Side-chain recognition between a nanobody and a thioredoxin-like protein

The target is a thioredoxin-like fold domain-containing protein from Micrococcales, and the sequence used may be one domain of it. The binder is a nanobody of 114 residues.

Target sequence: MRTPATSPSARITVLSAPACHFCEDADAAIEAIGQDFAIEVEHLAIESPEGARLVAEHRPAMTPLVLVDGEFFSAGRLPRRKMIRMLSRRASDAETLALMNGVHRGQ

Starting nanobody sequence: QVQLVESGGGLVQAEGSLRLSCLVSGDNVFFGALGWYRQAPGKQREFVARIIGINRTKYADSVRGRFTISKDNSKKTLYLQMGSLQPEDTAVYYCRLLVDEEYWGQGTQVTVSS

Backbone model:
Amino acid sequence: MRTPATSPSARITVLSAPACHFCEDADAAIEAIGQDFAIEVEHLAIESPEGARLVAEHRPAMTPLVLVDGEFFSAGRLPRRKMIRMLSRRASDAETLALMNGVHRGQ
Amino acid sequence: QVQLVESGGGLVQAEGSLRLSCLVSGDNVFFGALGWYRQAPGKQREFVARIIGINRTKYADSVRGRFTISKDNSKKTLYLQMGSLQPEDTAVYYCRLLVDEEYWGQGTQVTVSS
């Protein structure tokens, strides 16, 4: 069982449509990423009230629409390398900040 | 093309030490989640250690305190320093990389004799 970090590195929102060519690929990628990275994932249907609002706001050219912390990340085929690089950088930044806030680093 | 090549395995006496290496080749792929897994005969592959970013590490309870994962970005090499080895650590050790897809090495045998 994977123990979650103290807080997630990112909140991922995946907005999907029926008969969505890239949605299954995105779901599989995000599931694999979640086994290593502390992420919180929300799946929304395009026809749901919140989904419709997000479509109106972001006007994605294709599905799935993927948001990270509420900000546009991608539409269509999930750029796996881009997401993993972003999450890896956040993990490094969080570790660096924790070290800087340590008693001996705060001199 | 991404390739992971493990080395450093072998036969060692109980309480001994080994250092495994995993050379990652491929253009701009030495990032993401890097880790070590192992598989003993008749058992499922199990997690050993993972490193993300600069030094965010996680260890299986069975190896915590005895094994240390590290990496050298300039050499594109992932390491596993194994100390206080026991016969129960006998397994094929696999290097794993998640950078876009999941990549695995072919494994290196570690055998710990009593």

The site is largely helical. On the target, the basic residues Arg80, Arg81 and Arg85 flank the hydrophobic Ile84, and the small Ser88, Ala91 and Ser92 follow. Acidic Asp36 and aromatic Phe37 come from earlier in the chain. Residues are numbered sequentially along each chain, without an antibody numbering scheme.

All three of the nanobody's binding loops, CDR1 to CDR3, meet this surface. Each variant carries one or two swaps in the nanobody and is compared with the template, the best design up to that point. Structures and outcomes alike are computed rather than measured, so every statement about binding is a prediction.

(1) With Asn28Asp in CDR1 and Val99Ile in CDR3, the predicted association with the target improves. Asp28 keeps the backbone hydrogen bond that asparagine makes to target Arg81, and its negative charge adds a salt bridge to target Arg85. Isoleucine, like valine, only grazes target Arg80, Arg81 and Ile84. The new ion pair is the more visible explanation, but neither swap is tested alone. Both enter the template.

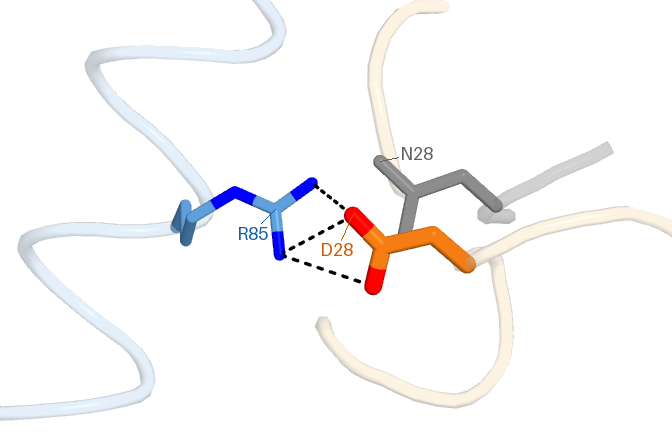
Asn28Asp beside target Arg85, with the old side chain in gray, the new one in orange and target residues in blue. Here and below, any dashes link polar atoms that lie close in one sampled model; the text goes by what most predictions agree on, which may be fewer bonds.

(2) Gly53Arg in CDR2, together with Leu98Lys in CDR3, is a large predicted loss for binding. In the template, Gly53 lightly touches target Ser88 and Ser92, and Leu98 rests against target Ile84. The variant has no reliable modeled pose. Arginine may be too bulky, and lysine brings a positive charge to a hydrophobic contact near the target's arginines; either could be responsible.

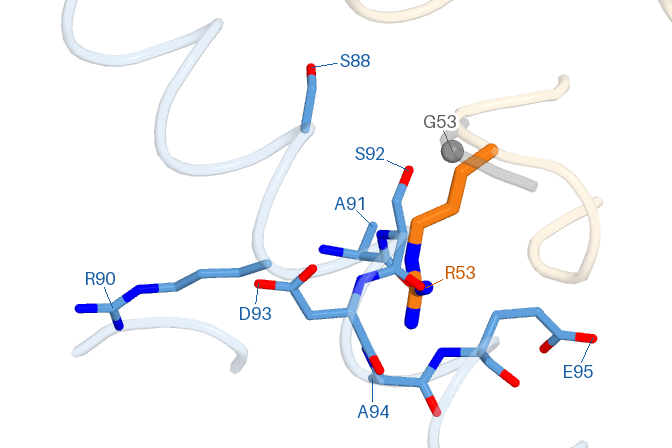
Gly53Arg near target Ser88, Ala91 and Ser92, with the variant laid onto the template's pose.

(3) Phe31Leu in CDR1 sharply weakens predicted binding to the target. Phenylalanine lies against target Arg81, Ile84 and Arg85, whereas the leucine variant cannot be placed with confidence. Since leucine is also hydrophobic, the position probably needs the breadth of an aromatic ring, which can cover both an aliphatic side chain and the stems of arginines.

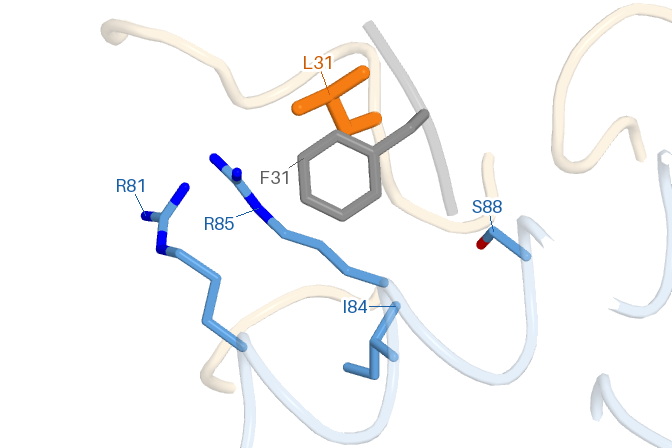
Phe31Leu with target Arg81, Ile84, Arg85 and Ser88.

(4) With Gly53Phe in CDR2 and Arg96His in CDR3, the modeled association deteriorates severely. Arg96 forms a salt bridge with target Asp36 in the template, and the shorter, mostly neutral histidine is a poor substitute in such a pair. Phenylalanine meanwhile adds a ring where glycine approaches the target's serines. The pose becomes uncertain, and the two effects cannot be separated.

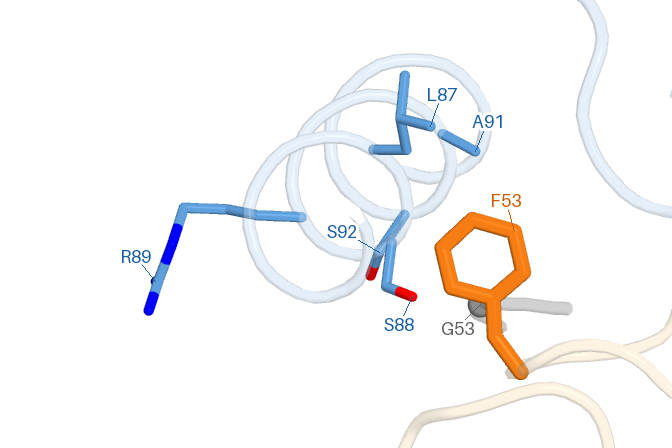
Gly53Phe with target Ser88, Ala91 and Ser92.

(5) Ile99Thr in CDR3 is a heavy predicted loss for binding. Isoleucine only brushes target Arg80, Arg81 and Ile84, so the contacts do not explain why the variant lacks a dependable pose. Valine and isoleucine both support one, which suggests that nonpolar character matters here, perhaps for the shape of the loop.

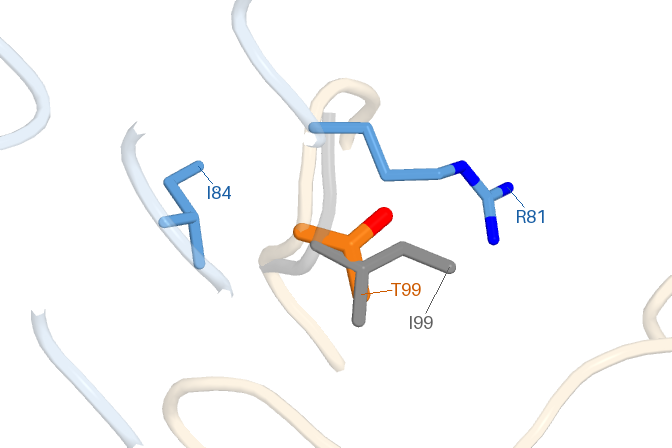
Ile99Thr near target Arg81 and Ile84, with the variant laid onto the template's pose.

(6) Arg50His and Ile52Glu, both in CDR2, greatly weaken predicted binding. In the template, both residues lie against target Asp36, and Ile52 also meets target Phe37. No convincing pose emerges for the variant. The pair removes a positive charge and adds a negative one beside an aspartate, while giving up a hydrophobic partner for the ring, so repulsion and poorer packing are both plausible.

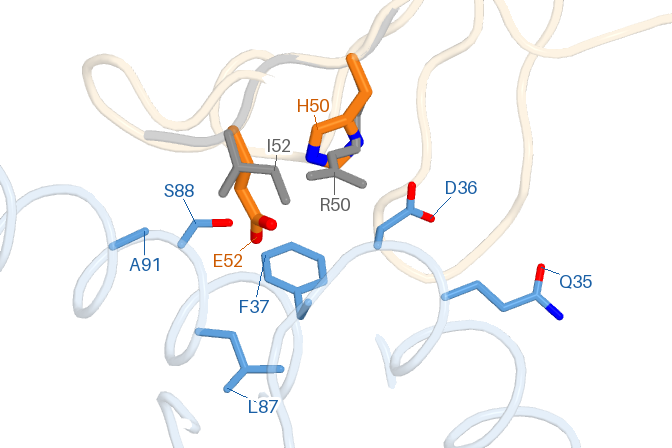
Arg50His and Ile52Glu near target Asp36 and Phe37, with the variant laid onto the template's pose.

(7) With Gly53Met in CDR2, the predicted association falls off steeply. Methionine packs against target Ser88 and Ser92, which glycine hardly reaches, but the neighboring binder residue Ile54 loses its packing on Ser92. A side chain here seems to disturb the seating of the loop, through bulk or through loss of glycine's backbone freedom. An added contact is therefore not necessarily a benefit.

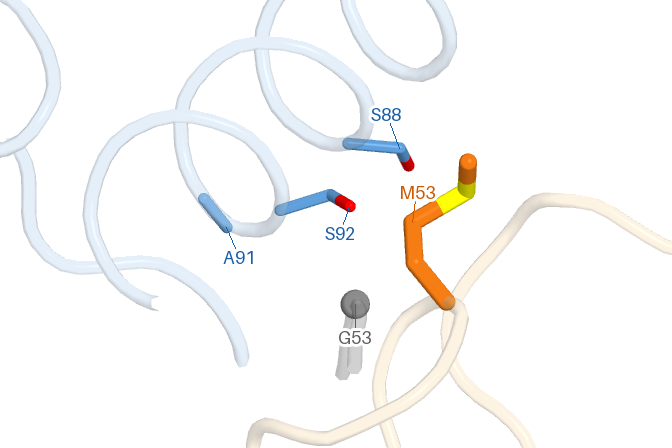
Gly53Met with target Ser88, Ala91 and Ser92.

(8) The CDR3 pair Leu98Val and Asp100Asn is a major predicted loss for binding. Valine has less reach than the leucine that meets target Ile84. Asparagine keeps the shape of Asp100, which packs and forms a salt bridge with target Arg81, but lacks its charge. The resulting pose is unreliable, and either swap could account for that.

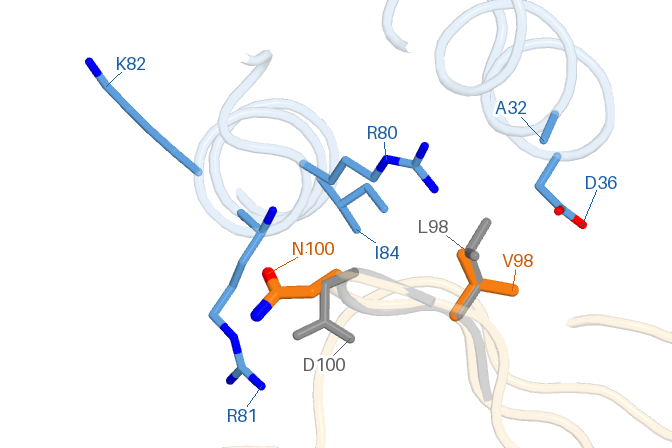
Leu98Val and Asp100Asn near target Arg81 and Ile84, with the variant laid onto the template's pose.

(9) Gly53Asp in CDR2 and Asp100Arg in CDR3 together weaken predicted binding drastically. The variant has no trustworthy pose. Reversing the charge at position 100 would turn attraction to target Arg81 into repulsion. However, the variant also replaces the glycine facing target Ser88 and Ser92, so the reversal cannot take all the blame.

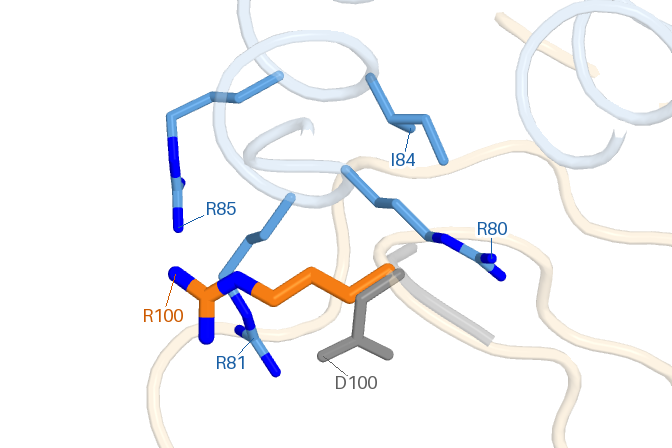
Asp100Arg near target Arg80, Arg81 and Arg85, with the variant laid onto the template's pose.

(10) With Asp100Leu alone, the modeled association becomes far poorer. Leucine branches as aspartate does and could in principle lie along target Arg81, but it cannot form the salt bridge, and the model settles on no clear pose. Hydrophobic packing appears unable to stand in for this CDR3 carboxylate.

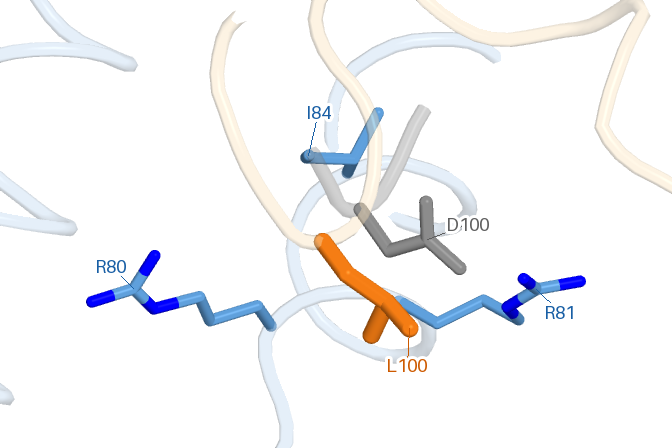
Asp100Leu with target Arg80, Arg81 and Ile84.

(11) Leu98Met in CDR3 is a predicted gain for binding. Methionine keeps leucine's contact with target Ile84 and also reaches target Ala32. Its longer, unbranched side chain plausibly fits the nonpolar space between them better. The gain comes even though binder Asp28 loses its backbone hydrogen bond to target Arg81. Met98 joins the template.

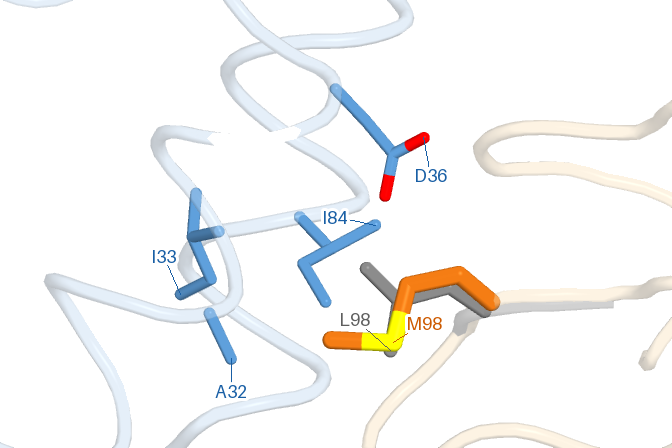
Leu98Met with target Ala32, Ile33, Asp36 and Ile84.

(12) Gly32Tyr in CDR1 and Arg50Asn in CDR2 strongly weaken predicted binding. Binder Gly32 makes a backbone hydrogen bond to target Ser88; tyrosine instead packs on target Arg81, Ile84 and Arg85 and hydrogen-bonds to Arg85. Binder Phe31 leaves Arg81 and Ile84 for target Ser88 and Arg89, as though displaced by the new ring.

Asn50 scarcely touches target Asp36, giving up arginine's packing and salt bridge. Binder Ala33 also loses target Phe37, while binder Arg56 gains contact with target Ala91. The rearranged interface seems a poor exchange, although the share of each swap is unknown.

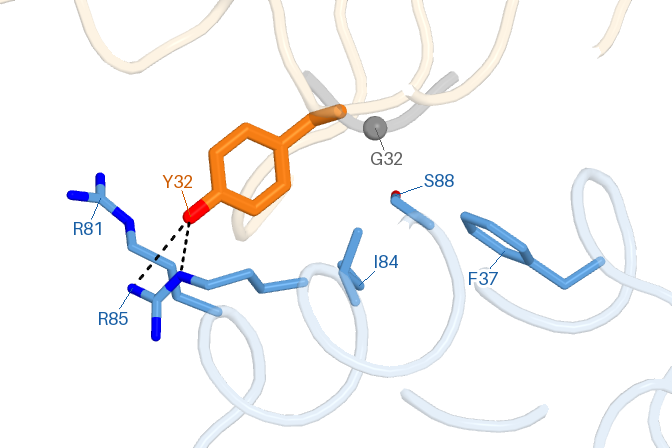
Gly32Tyr with target Arg81, Ile84, Arg85 and Ser88.

(13) With Asp100Thr in CDR3, the predicted association worsens greatly, and no pose is well supported. Threonine can form hydrogen bonds but cannot replace aspartate's ion pair with target Arg81. Taken with the leucine result, this suggests that neither a polar nor a nonpolar neutral residue supplies what the position needs.

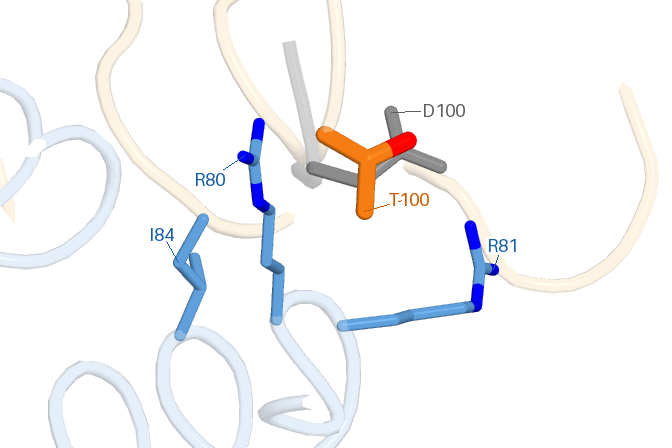
Asp100Thr with target Arg80, Arg81 and Ile84.

(14) Phe31Ala in CDR1, combined with Arg96Tyr in CDR3, is a severe predicted loss for binding. Alanine removes the ring covering target Arg81, Ile84 and Arg85, and tyrosine removes the charge paired with target Asp36. The variant's placement is uncertain. The outcome agrees with that of Phe31Leu but says little about position 96 by itself.

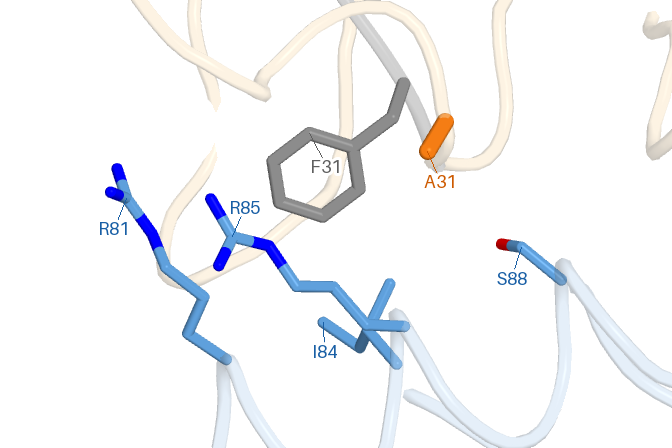
Phe31Ala with target Arg81, Ile84, Arg85 and Ser88.

(15) Ala33Gly in CDR1 and Ile54Val in CDR2 weaken predicted binding by a wide margin. In the template, binder Ala33 touches target Asp36 and Phe37, while Ile54 packs on target Ser92 and Glu95 and makes a backbone hydrogen bond to Ser92. Each swap removes just one carbon, yet no secure pose remains. Close packing may matter at either place, and glycine may also loosen its loop.

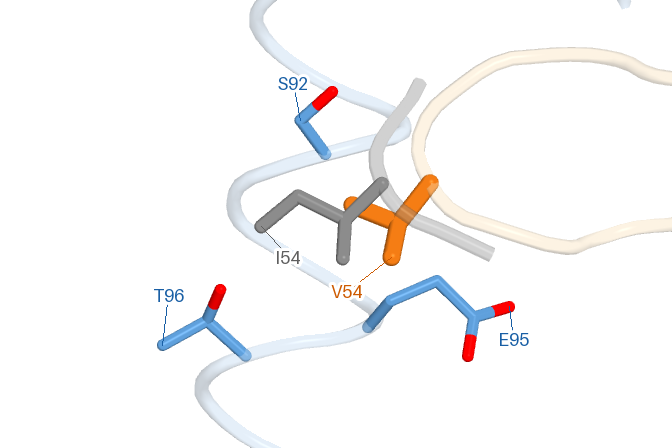
Ile54Val with target Ser92, Glu95 and Thr96.

(16) With Asp28Asn in CDR1 and Asp100Arg in CDR3, the modeled association declines sharply. The template's aspartates form salt bridges with target Arg85 and Arg81, respectively. The variant removes both charges, sets an arginine against this basic patch, and yields no credible pose. Since the starting design accommodates Asn28, the charge reversal is the likelier cause.

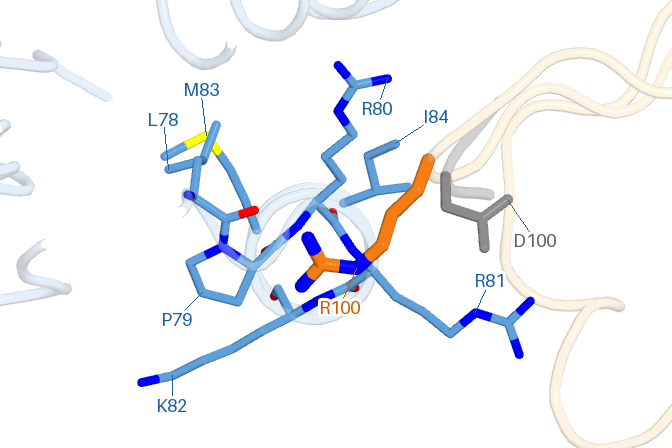
Asp100Arg near target Arg80, Arg81 and Lys82, with the variant laid onto the template's pose.

(17) Arg56Asn with Thr57Ile, at the end of CDR2, is a predicted gain for binding. Arginine only skims target Ala91, whereas the compact asparagine packs against it and hydrogen-bonds to its backbone. Ile57 lightly touches target Gln107, where threonine has no steady contact.

Other binder residues adjust: Ile52 gains packing on target Ser88, Asn55 a hydrogen bond to target Thr96, and Met98 packing on target Asp36. Binder Gly32 loses its hydrogen bond to Ser88, and binder Arg50 loses its packing and salt bridge with Asp36. A better seating of CDR2 may outweigh these losses, though neither swap can be credited alone. Both pass into the template.

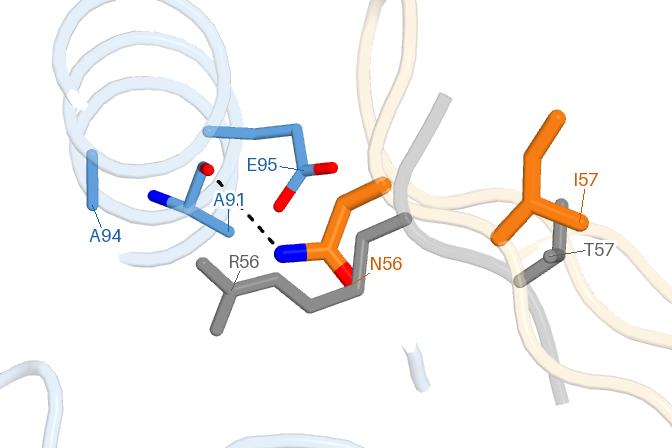
Arg56Asn and Thr57Ile with target Ala91, Ala94 and Glu95.

(18) Val29Ile in CDR1 and Asp100Glu in CDR3 substantially weaken predicted binding. Position 29 remains in glancing contact with target Arg81. Glutamate keeps the packing and salt bridge with Arg81 and adds a backbone hydrogen bond to target Arg80, so the contacts do not explain the loss. Either longer side chain might strain its loop, and a preserved charge does not guarantee a preserved outcome.

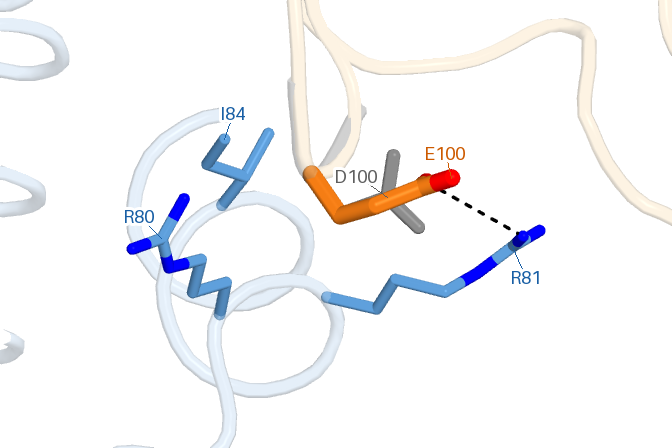
Asp100Glu with target Arg80, Arg81 and Ile84.

The best design overall is variant 17, which carries Asn28Asp, Arg56Asn, Thr57Ile, Leu98Met and Val99Ile. Its modeled interface is confident, and it is predicted to bind far better than the starting nanobody.

Final nanobody sequence: QVQLVESGGGLVQAEGSLRLSCLVSGDDVFFGALGWYRQAPGKQREFVARIIGINNIKYADSVRGRFTISKDNSKKTLYLQMGSLQPEDTAVYYCRLMIDEEYWGQGTQVTVSS

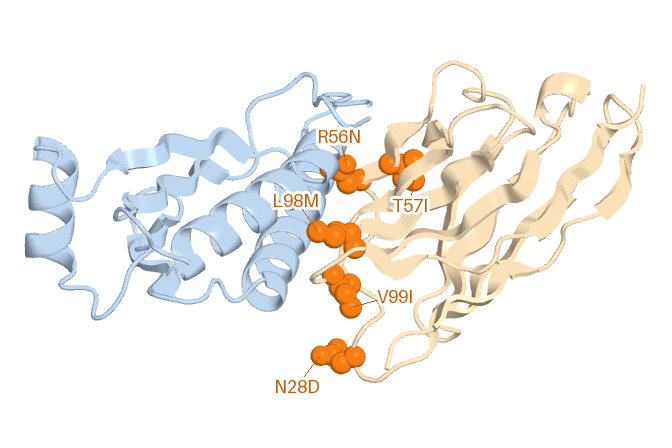
The final complex, with the target in pale blue, the binder in pale orange and the side chains that differ from the start as orange spheres.

For this target, the predictions favor a hydrophobic center bordered by complementary charges. At the center, the binder's aromatic Phe31 covers target Arg81, Ile84 and Arg85, and its flexible Met98 spans target Ala32, Ile33, Asp36 and Ile84. Binder Ala33 and Ile52 pack against target Phe37, and position 99 is best kept nonpolar. Around them, binder Asp100 and Asp28 pair with target Arg81 and Arg85, and binder Arg96 pairs with target Asp36. Of these charges, Asp100 has the most direct support, whereas the salt bridge from binder Arg50 is absent in the best design.

Along the target's stretch of small residues, the predictions favor a close-fitting CDR2: glycine at 53, a backbone hydrogen bond from Ile54 to target Ser92, and asparagines at 55 and 56 bonding to target Thr96 and the Ala91 backbone. They disfavor replacing the ring at 31 with a smaller side chain, adding a side chain at 53, placing threonine at 99 and removing the charge at 100. Bulk at binder position 32 and like charges facing the target's arginines or Asp36 also seem best avoided, although that evidence comes only from paired swaps.